# Designing a minibinder against a Cytobacillus head-tail adaptor protein

The binder covers a patch of β-strands and loops on a head-tail adaptor protein from Cytobacillus. This surface is rich in lysine and arginine, with polar and aromatic side chains among them. All structures and binding effects described here come from computation, and none has been measured.

Target sequence: MKKDKTGYIYTQVVLRDEEGNVITDDYGRPVMDYIPNIPFIIRSWQPYSPQMASDRYAIRVPEVNYRFFSDPDDRLDFKVRFSFRGNDYRIEYPLKYERHYEILITELKK

Starting binder, 65 residues: PPDLPDEAVDKIENVFYNVRFEGGVTDAEEIYPLVIAQTPDLTVSEADIRALLDEYIEEYPDDDQ

A model of the two together, with the target as the first chain:
Amino acid sequence: MKKDKTGYIYTQVVLRDEEGNVITDDYGRPVMDYIPNIPFIIRSWQPYSPQMASDRYAIRVPEVNYRFFSDPDDRLDFKVRFSFRGNDYRIEYPLKYERHYEILITELKK
Amino acid sequence: PPDLPDEAVDKIENVFYNVRFEGGVTDAEEIYPLVIAQTPDLTVSEADIRALLDEYIEEYPDDDQ
């Protein structure tokens, strides 16, 4: 009955050709890509605002559109980029409590 | 359907997390009426709401006695 929501943390990965070989530049260095890669579970996902963050947490976070809840996860930290439901986001402030996180985020628009 | 609509689950989940972590309410007998009162527009039974809430409540046991 409960349904988990999945986000994907961006990481750098080495680009590979169709045969699985590492693609290198003219200097023999691996070519890197930056993709939504590592899954994590998103709980409650709610619209949020800088004023709500000031009222609730007494912090100044000028670019906040949403807040989500999660289990503790060291990968979820300041400035981490992730993808969720086809959109990209950046973590602006992770409130790290012992048994859960409350994470303030901004949508990255193109 | 055998499962609740996604929109209903999302709404119940959001209200639960606010009641539990913003409101600090940990007792199931207090959580049920608070969440039900804040989800009046859902077309789901109170029994189904309670069943879903039990899954969330079990995940966050109250350690204070």

The binder's first helix lies across the target's strands, while its third helix meets the target's N-terminus. Each round makes one or more substitutions in the baseline, the best design so far, and is compared with it.

## Round 1: Glu59 to Tyr

What happens when Glu59, in the binder's third helix, becomes Tyr? The substitution is predicted to boost binding. Glu59 forms salt bridges with target Lys2 and Arg43 but sits near the like-charged target Asp71. Tyrosine instead rests against target Met1, Arg43 and Asp71 and hydrogen-bonds to Asp71. Turning a likely repulsion into a hydrogen bond, with added packing, probably outweighs the lost salt bridges. Tyr59 joins the baseline.

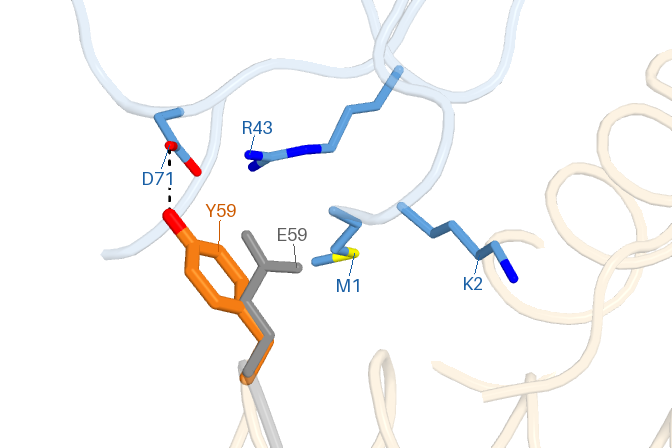
Glu59 to Tyr near target Met1, Lys2, Arg43 and Asp71, with the old side chain gray, the new one orange and target residues blue. Only one of the repeated predictions is pictured each time, with dashes for its possible hydrogen bonds; the description keeps to bonds found in a majority of the models.

## Round 2: Phe21 to Gln

How does the first helix respond when Phe21 becomes Gln? Predicted binding is greatly diminished, and no reliable bound arrangement emerges. Phe21 lies against target Phe69 and His100, and its backbone hydrogen-bonds to target Arg56. A flexible, polar glutamine presumably cannot replace a ring among these aromatic neighbors. Phe21 stays.

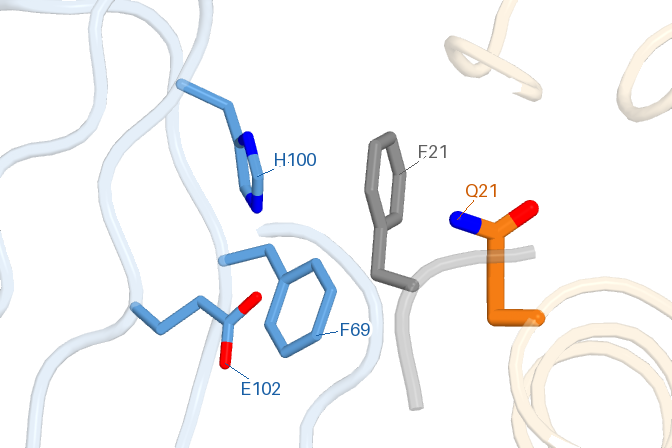
Phe21 to Gln beside target Phe69, His100 and Glu102.

## Round 3: Asn18 to Ser and Tyr59 to Trp

What follows from pairing Asn18 to Ser with Tyr59 to Trp? Together they are predicted to diminish binding severely, leaving the binder's placement uncertain. Asn18, in the first helix, hydrogen-bonds to target Gln46 and Arg67, which serine may be too short to reach. Tryptophan is bulkier than Tyr59 and lacks its hydroxyl. Either could be responsible, and neither is kept.

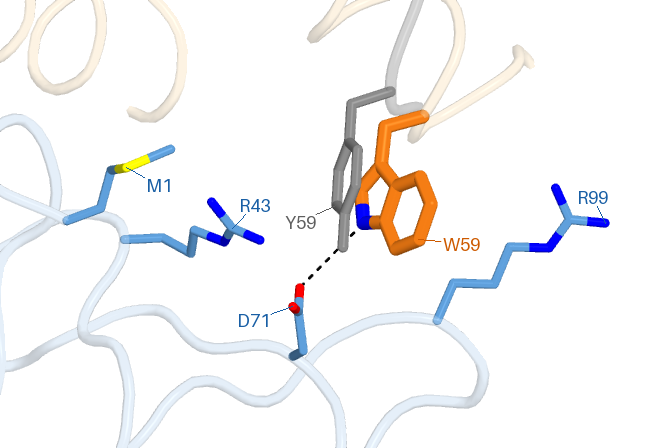
Tyr59 to Trp with target Met1, Arg43, Asp71 and Arg99.

## Round 4: Tyr17 to Gln and Phe21 to Asn

What if Tyr17 becomes Gln and Phe21 becomes Asn? The pair is predicted to diminish binding sharply, with no dependable model of the complex. Tyr17 covers target Arg43, Ser44 and Phe69, and Phe21 meets the same Phe69 from the next helical turn. Polar amides likely dismantle this aromatic cluster. Since replacing Phe21 alone is already damaging in round 2, Tyr17's own share is unknown. Both rings stay.

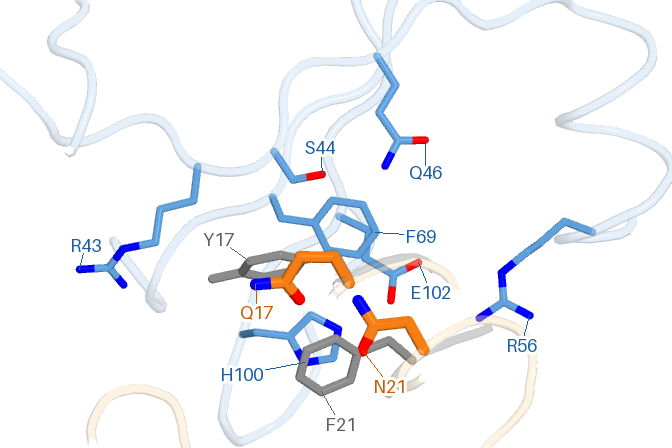
Tyr17 to Gln and Phe21 to Asn, overlaid on the earlier design's pose, near target Arg43, Ser44, Phe69 and His100.

## Round 5: Asp64 to Asn

Does it matter if Asp64, in the binder's C-terminal tail, becomes Asn? Predicted binding is essentially unchanged. Neither side chain keeps a lasting contact with the target, so the charge seems to contribute little. A backbone hydrogen bond from binder Asn14 to target Gln46 disappears without evident cost. The baseline keeps Asp64.

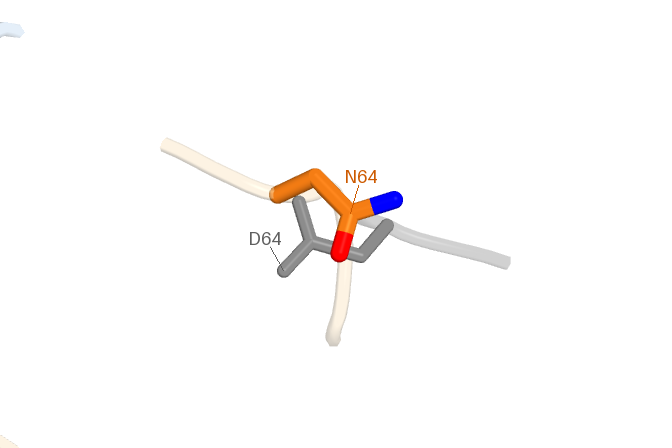
Asp64 to Asn, with no target residue near enough to be drawn.

## Round 6: Glu13 to Asp

What does shortening Glu13 to Asp do in the first helix? It is predicted to diminish binding greatly. Although close to the like-charged target Asp4, Glu13 forms a salt bridge with target Lys5, packs against Arg43 and Ser44, and hydrogen-bonds to the Ser44 backbone. Aspartate keeps only the salt bridge, and neighboring binder Asn14 loses contact with target Gln46. Reach evidently matters even when charge is preserved, so Glu13 stays.

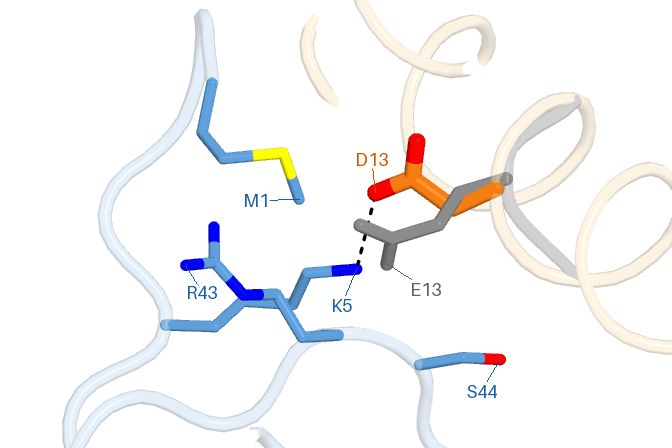
Glu13 to Asp among target Met1, Lys5, Arg43 and Ser44.

## Round 7: Pro1 to Ser and Asn14 to Asp

How does the binder fare with Pro1 to Ser and Asn14 to Asp? A large drop in binding is predicted. Pro1, at the binder's tip, only grazes target Lys2, and serine holds no contact. Asn14, in the first helix, engages target Ser44, Gln46 and the Trp45 backbone, whereas aspartate keeps only the hydrogen bond to Ser44. Binder Asp10 also loses its salt bridge to target Arg85. Losing the amide's hydrogen-bond donor is a plausible cause, though the pair does not isolate it. Both are discarded.

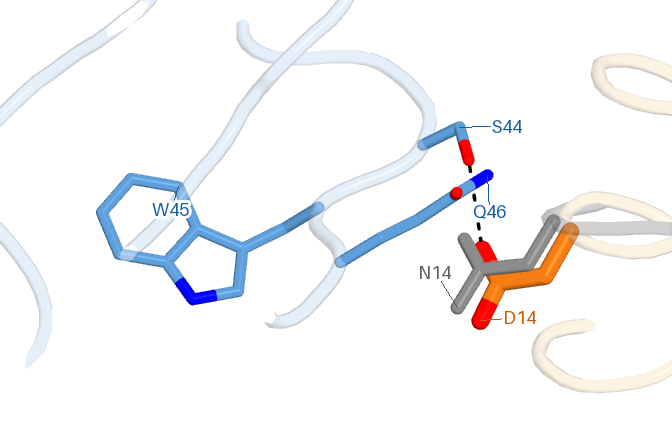
Asn14 to Asp beside target Ser44, Trp45 and Gln46.

## Round 8: Val9 to Trp and Asp10 to Glu

What comes of Val9 to Trp with Asp10 to Glu, early in the first helix? This combination is predicted to boost binding. Valine touches only target Lys3, while tryptophan spreads across Lys2 and Lys3, whose long hydrocarbon segments suit a broad ring. Glu10 keeps the salt bridge to target Arg85 but gives up Asp10's bridge to Lys5. The wider packing may explain the gain, but the credit cannot be divided. Both enter the baseline.

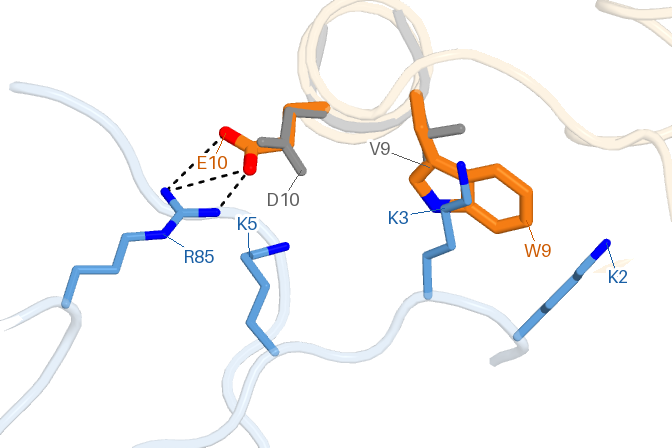
Val9 to Trp and Asp10 to Glu with target Lys2, Lys3, Lys5 and Arg85.

## Round 9: Pro61 to Asp

What is the effect of Pro61 to Asp in the binder's tail? Binding is predicted to stay about level. Both residues merely brush target Arg99. Binder Asp62 gains a salt bridge to Arg99, while binder Tyr59 loses a hydrogen bond it makes to target Arg43 in the current baseline. These shifts may cancel, or both may be minor. Pro61 remains.

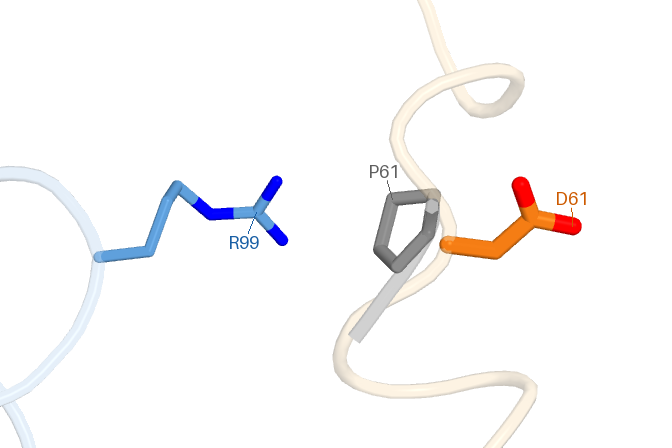
Pro61 to Asp near target Arg99.

## Round 10: Gln65 to Glu

Does changing the binder's last residue, Gln65, to Glu make a difference? No appreciable change in binding is predicted. Neither residue settles against the target, and an extra negative charge on a probably mobile end seems to offer little, even near a basic surface. Gln65 remains.

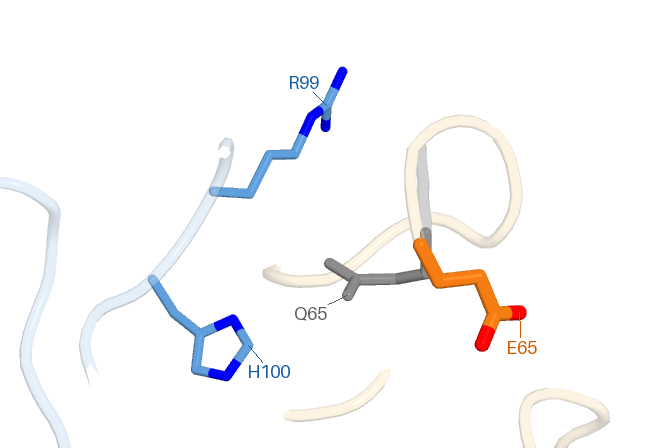
Gln65 to Glu with target Arg99 and His100.

## Round 11: Asn14 to Thr

What happens when Asn14 becomes Thr? This substitution is predicted to diminish binding. Threonine still leans on target Gln46 but loses the hydrogen bonds to target Ser44 and the Trp45 backbone. Its short, branched side chain apparently cannot place a polar group where the amide does. The baseline keeps Asn14.

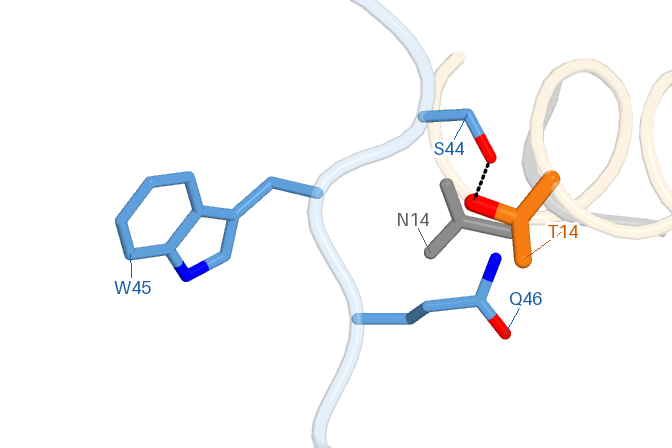
Asn14 to Thr beside target Ser44, Trp45 and Gln46.

## Round 12: Glu10 to His

How does Glu10 to His affect the interface? Predicted binding is diminished. Histidine packs against and hydrogen-bonds to target Lys5, but the salt bridge to target Arg85 is gone. Binder Glu13 also loses its bond to the target's Ser44 backbone. A largely neutral ring seems to suit this basic spot less well than an acid, so Glu10 stays.

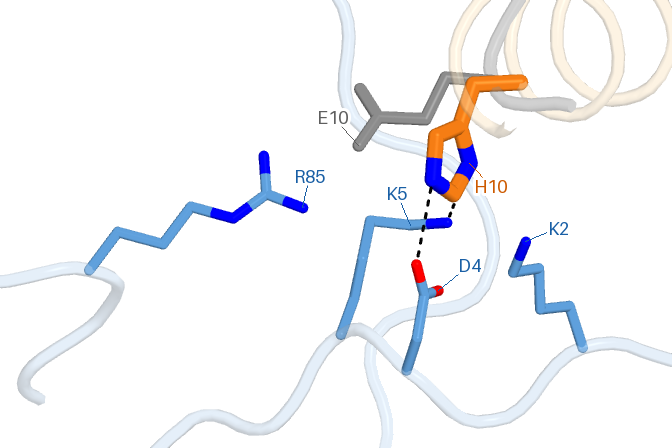
Glu10 to His among target Lys2, Asp4, Lys5 and Arg85.

## Round 13: Asp64 to Gly

What if Asp64 becomes Gly? The prediction is for much the same binding. In the current baseline Asp64 forms a salt bridge with target Arg99, and glycine makes no stable contact. An exposed bridge from a flexible tail is probably worth little, in keeping with round 5. The baseline is unchanged.

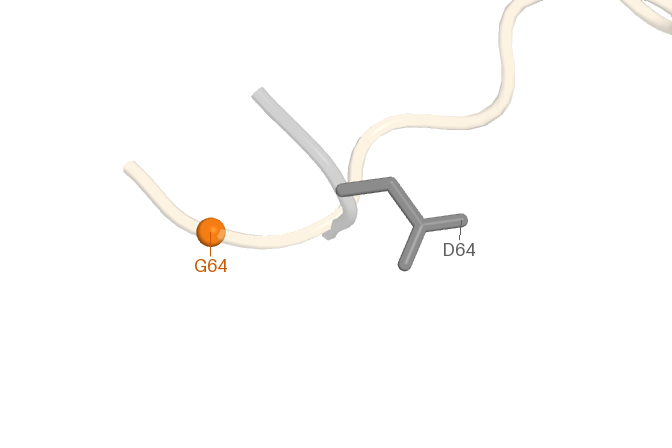
Asp64 to Gly, with the old binder overlaid on the new pose and no target residue close enough to show.

## Round 14: Asn14 to His and Phe21 to Gly

What results from Asn14 to His together with Phe21 to Gly? They are predicted to diminish binding drastically, and the binder cannot be placed with confidence. Histidine may fit poorly where Asn14 bonds to target Ser44 and Trp45. Glycine removes the ring that meets target Phe69 and His100 and may loosen the helix. The effects cannot be separated, and neither substitution is kept.

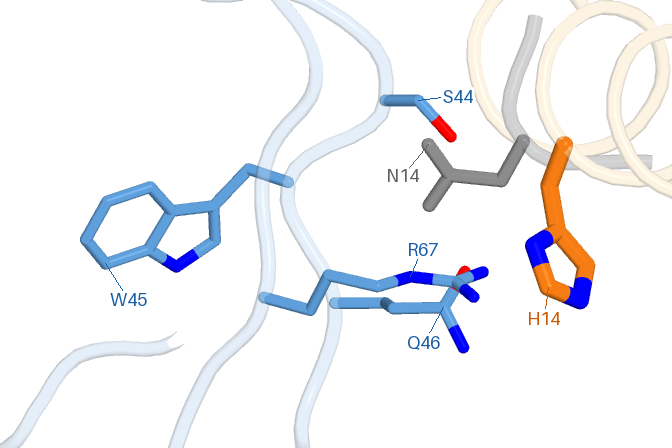
Asn14 to His near target Ser44, Trp45, Gln46 and Arg67.

## Round 15: Trp9 to Leu and Glu55 to Asp

How do Trp9 to Leu and Glu55 to Asp play out? The pair is predicted to diminish binding. Leucine, like the original valine, reaches target Lys3 but not Lys2. In the third helix, Glu55 rests against target Met1, which the shorter aspartate only skims. Both reduce coverage of the target's N-terminus, so either may contribute. Trp9 and Glu55 stay.

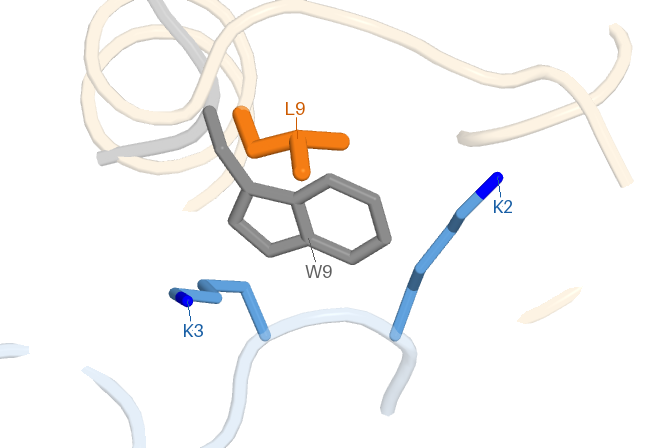
Trp9 to Leu beside target Lys2 and Lys3.

## Round 16: Glu22 to Lys and Tyr56 to Ala

What happens with Glu22 to Lys and Tyr56 to Ala? Predicted binding falls steeply, and no trustworthy complex is found. Glu22, in the first helix, forms salt bridges with target Arg56 and Arg67, which would likely repel a lysine. Alanine removes the third-helix ring that lies against target Met1. Either could account for the loss, and both are dropped.

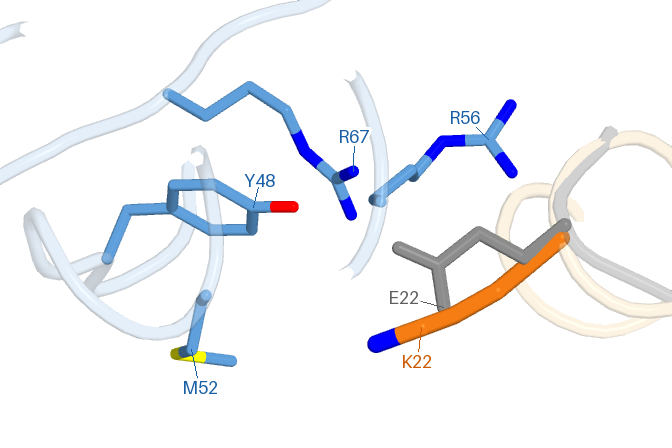
Glu22 to Lys, overlaid on the earlier design's pose, with target Tyr48, Met52, Arg56 and Arg67.

## Round 17: Leu4 to Thr and Tyr59 to Phe

What do Leu4 to Thr and Tyr59 to Phe do together? They are predicted to diminish binding greatly. Leu4, in the binder's opening loop, makes a backbone hydrogen bond to target Lys3 that is absent with threonine. Phe59 still packs against target Met1 and Arg43 but, lacking a hydroxyl, loses the hydrogen bonds to Arg43 and Asp71. Binder Glu13 also loses contacts with target Arg43 and Ser44. The hydroxyl may well matter, but Thr4 could share the blame. Neither is kept.

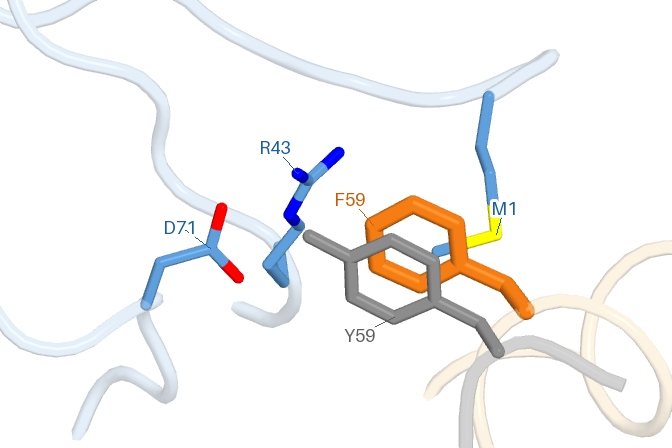
Tyr59 to Phe with target Met1, Arg43 and Asp71.

## Round 18: Asn14 to Gly

What follows when Asn14 becomes Gly? Diminished binding is predicted. Glycine makes only glancing contact with target Ser44 and Gln46, and a new salt bridge from binder Asp3 to target Lys2 does not compensate. As with threonine, the missing amide hydrogen bonds are the likely cause. Asn14 stays.

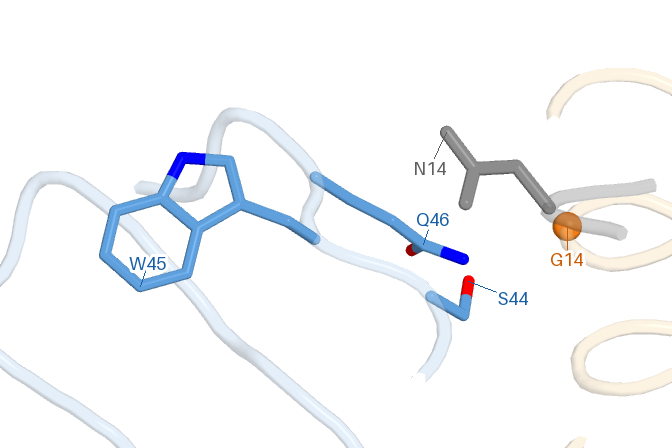
Asn14 to Gly beside target Ser44, Trp45 and Gln46.

## The resulting design

The best design is the baseline from round 8, carrying Val9 to Trp, Asp10 to Glu and Glu59 to Tyr. It is predicted to bind far better than the starting design, with a confidently modelled interface.

Final binder: PPDLPDEAWEKIENVFYNVRFEGGVTDAEEIYPLVIAQTPDLTVSEADIRALLDEYIEYYPDDDQ

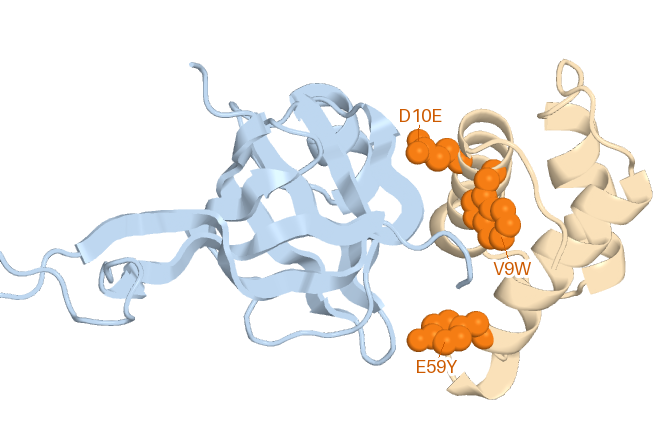
The whole final complex, with the target pale blue, the binder pale orange and side chains that differ from the start as orange spheres.

## What this target wants from a binder

The predictions favor a first helix that combines rings with well-placed polar groups. Phe21 belongs against target Phe69 and His100, Glu13 needs its full length to reach the target's Ser44 backbone, and Asn14 supplies an amide for target Ser44 and Trp45. An acid at binder position 10 suits target Arg85. Binder Tyr17, Asn18 and Glu22 also look worth preserving, though they are changed only in pairs.

Around the target's N-terminus, the predictions favor large aromatic side chains: Trp9, introduced with Glu10, across target Lys2 and Lys3, and Tyr59 against target Met1, with its hydroxyl available to Arg43 and Asp71.

They argue against shortening Glu13, replacing Asn14 or Phe21, placing an acid beside target Asp71 and, more tentatively, pointing a positive charge at target Arg56 and Arg67. The substitutions tried at binder positions 61, 64 and 65 leave predicted binding about the same, so the helices appear to carry this interface.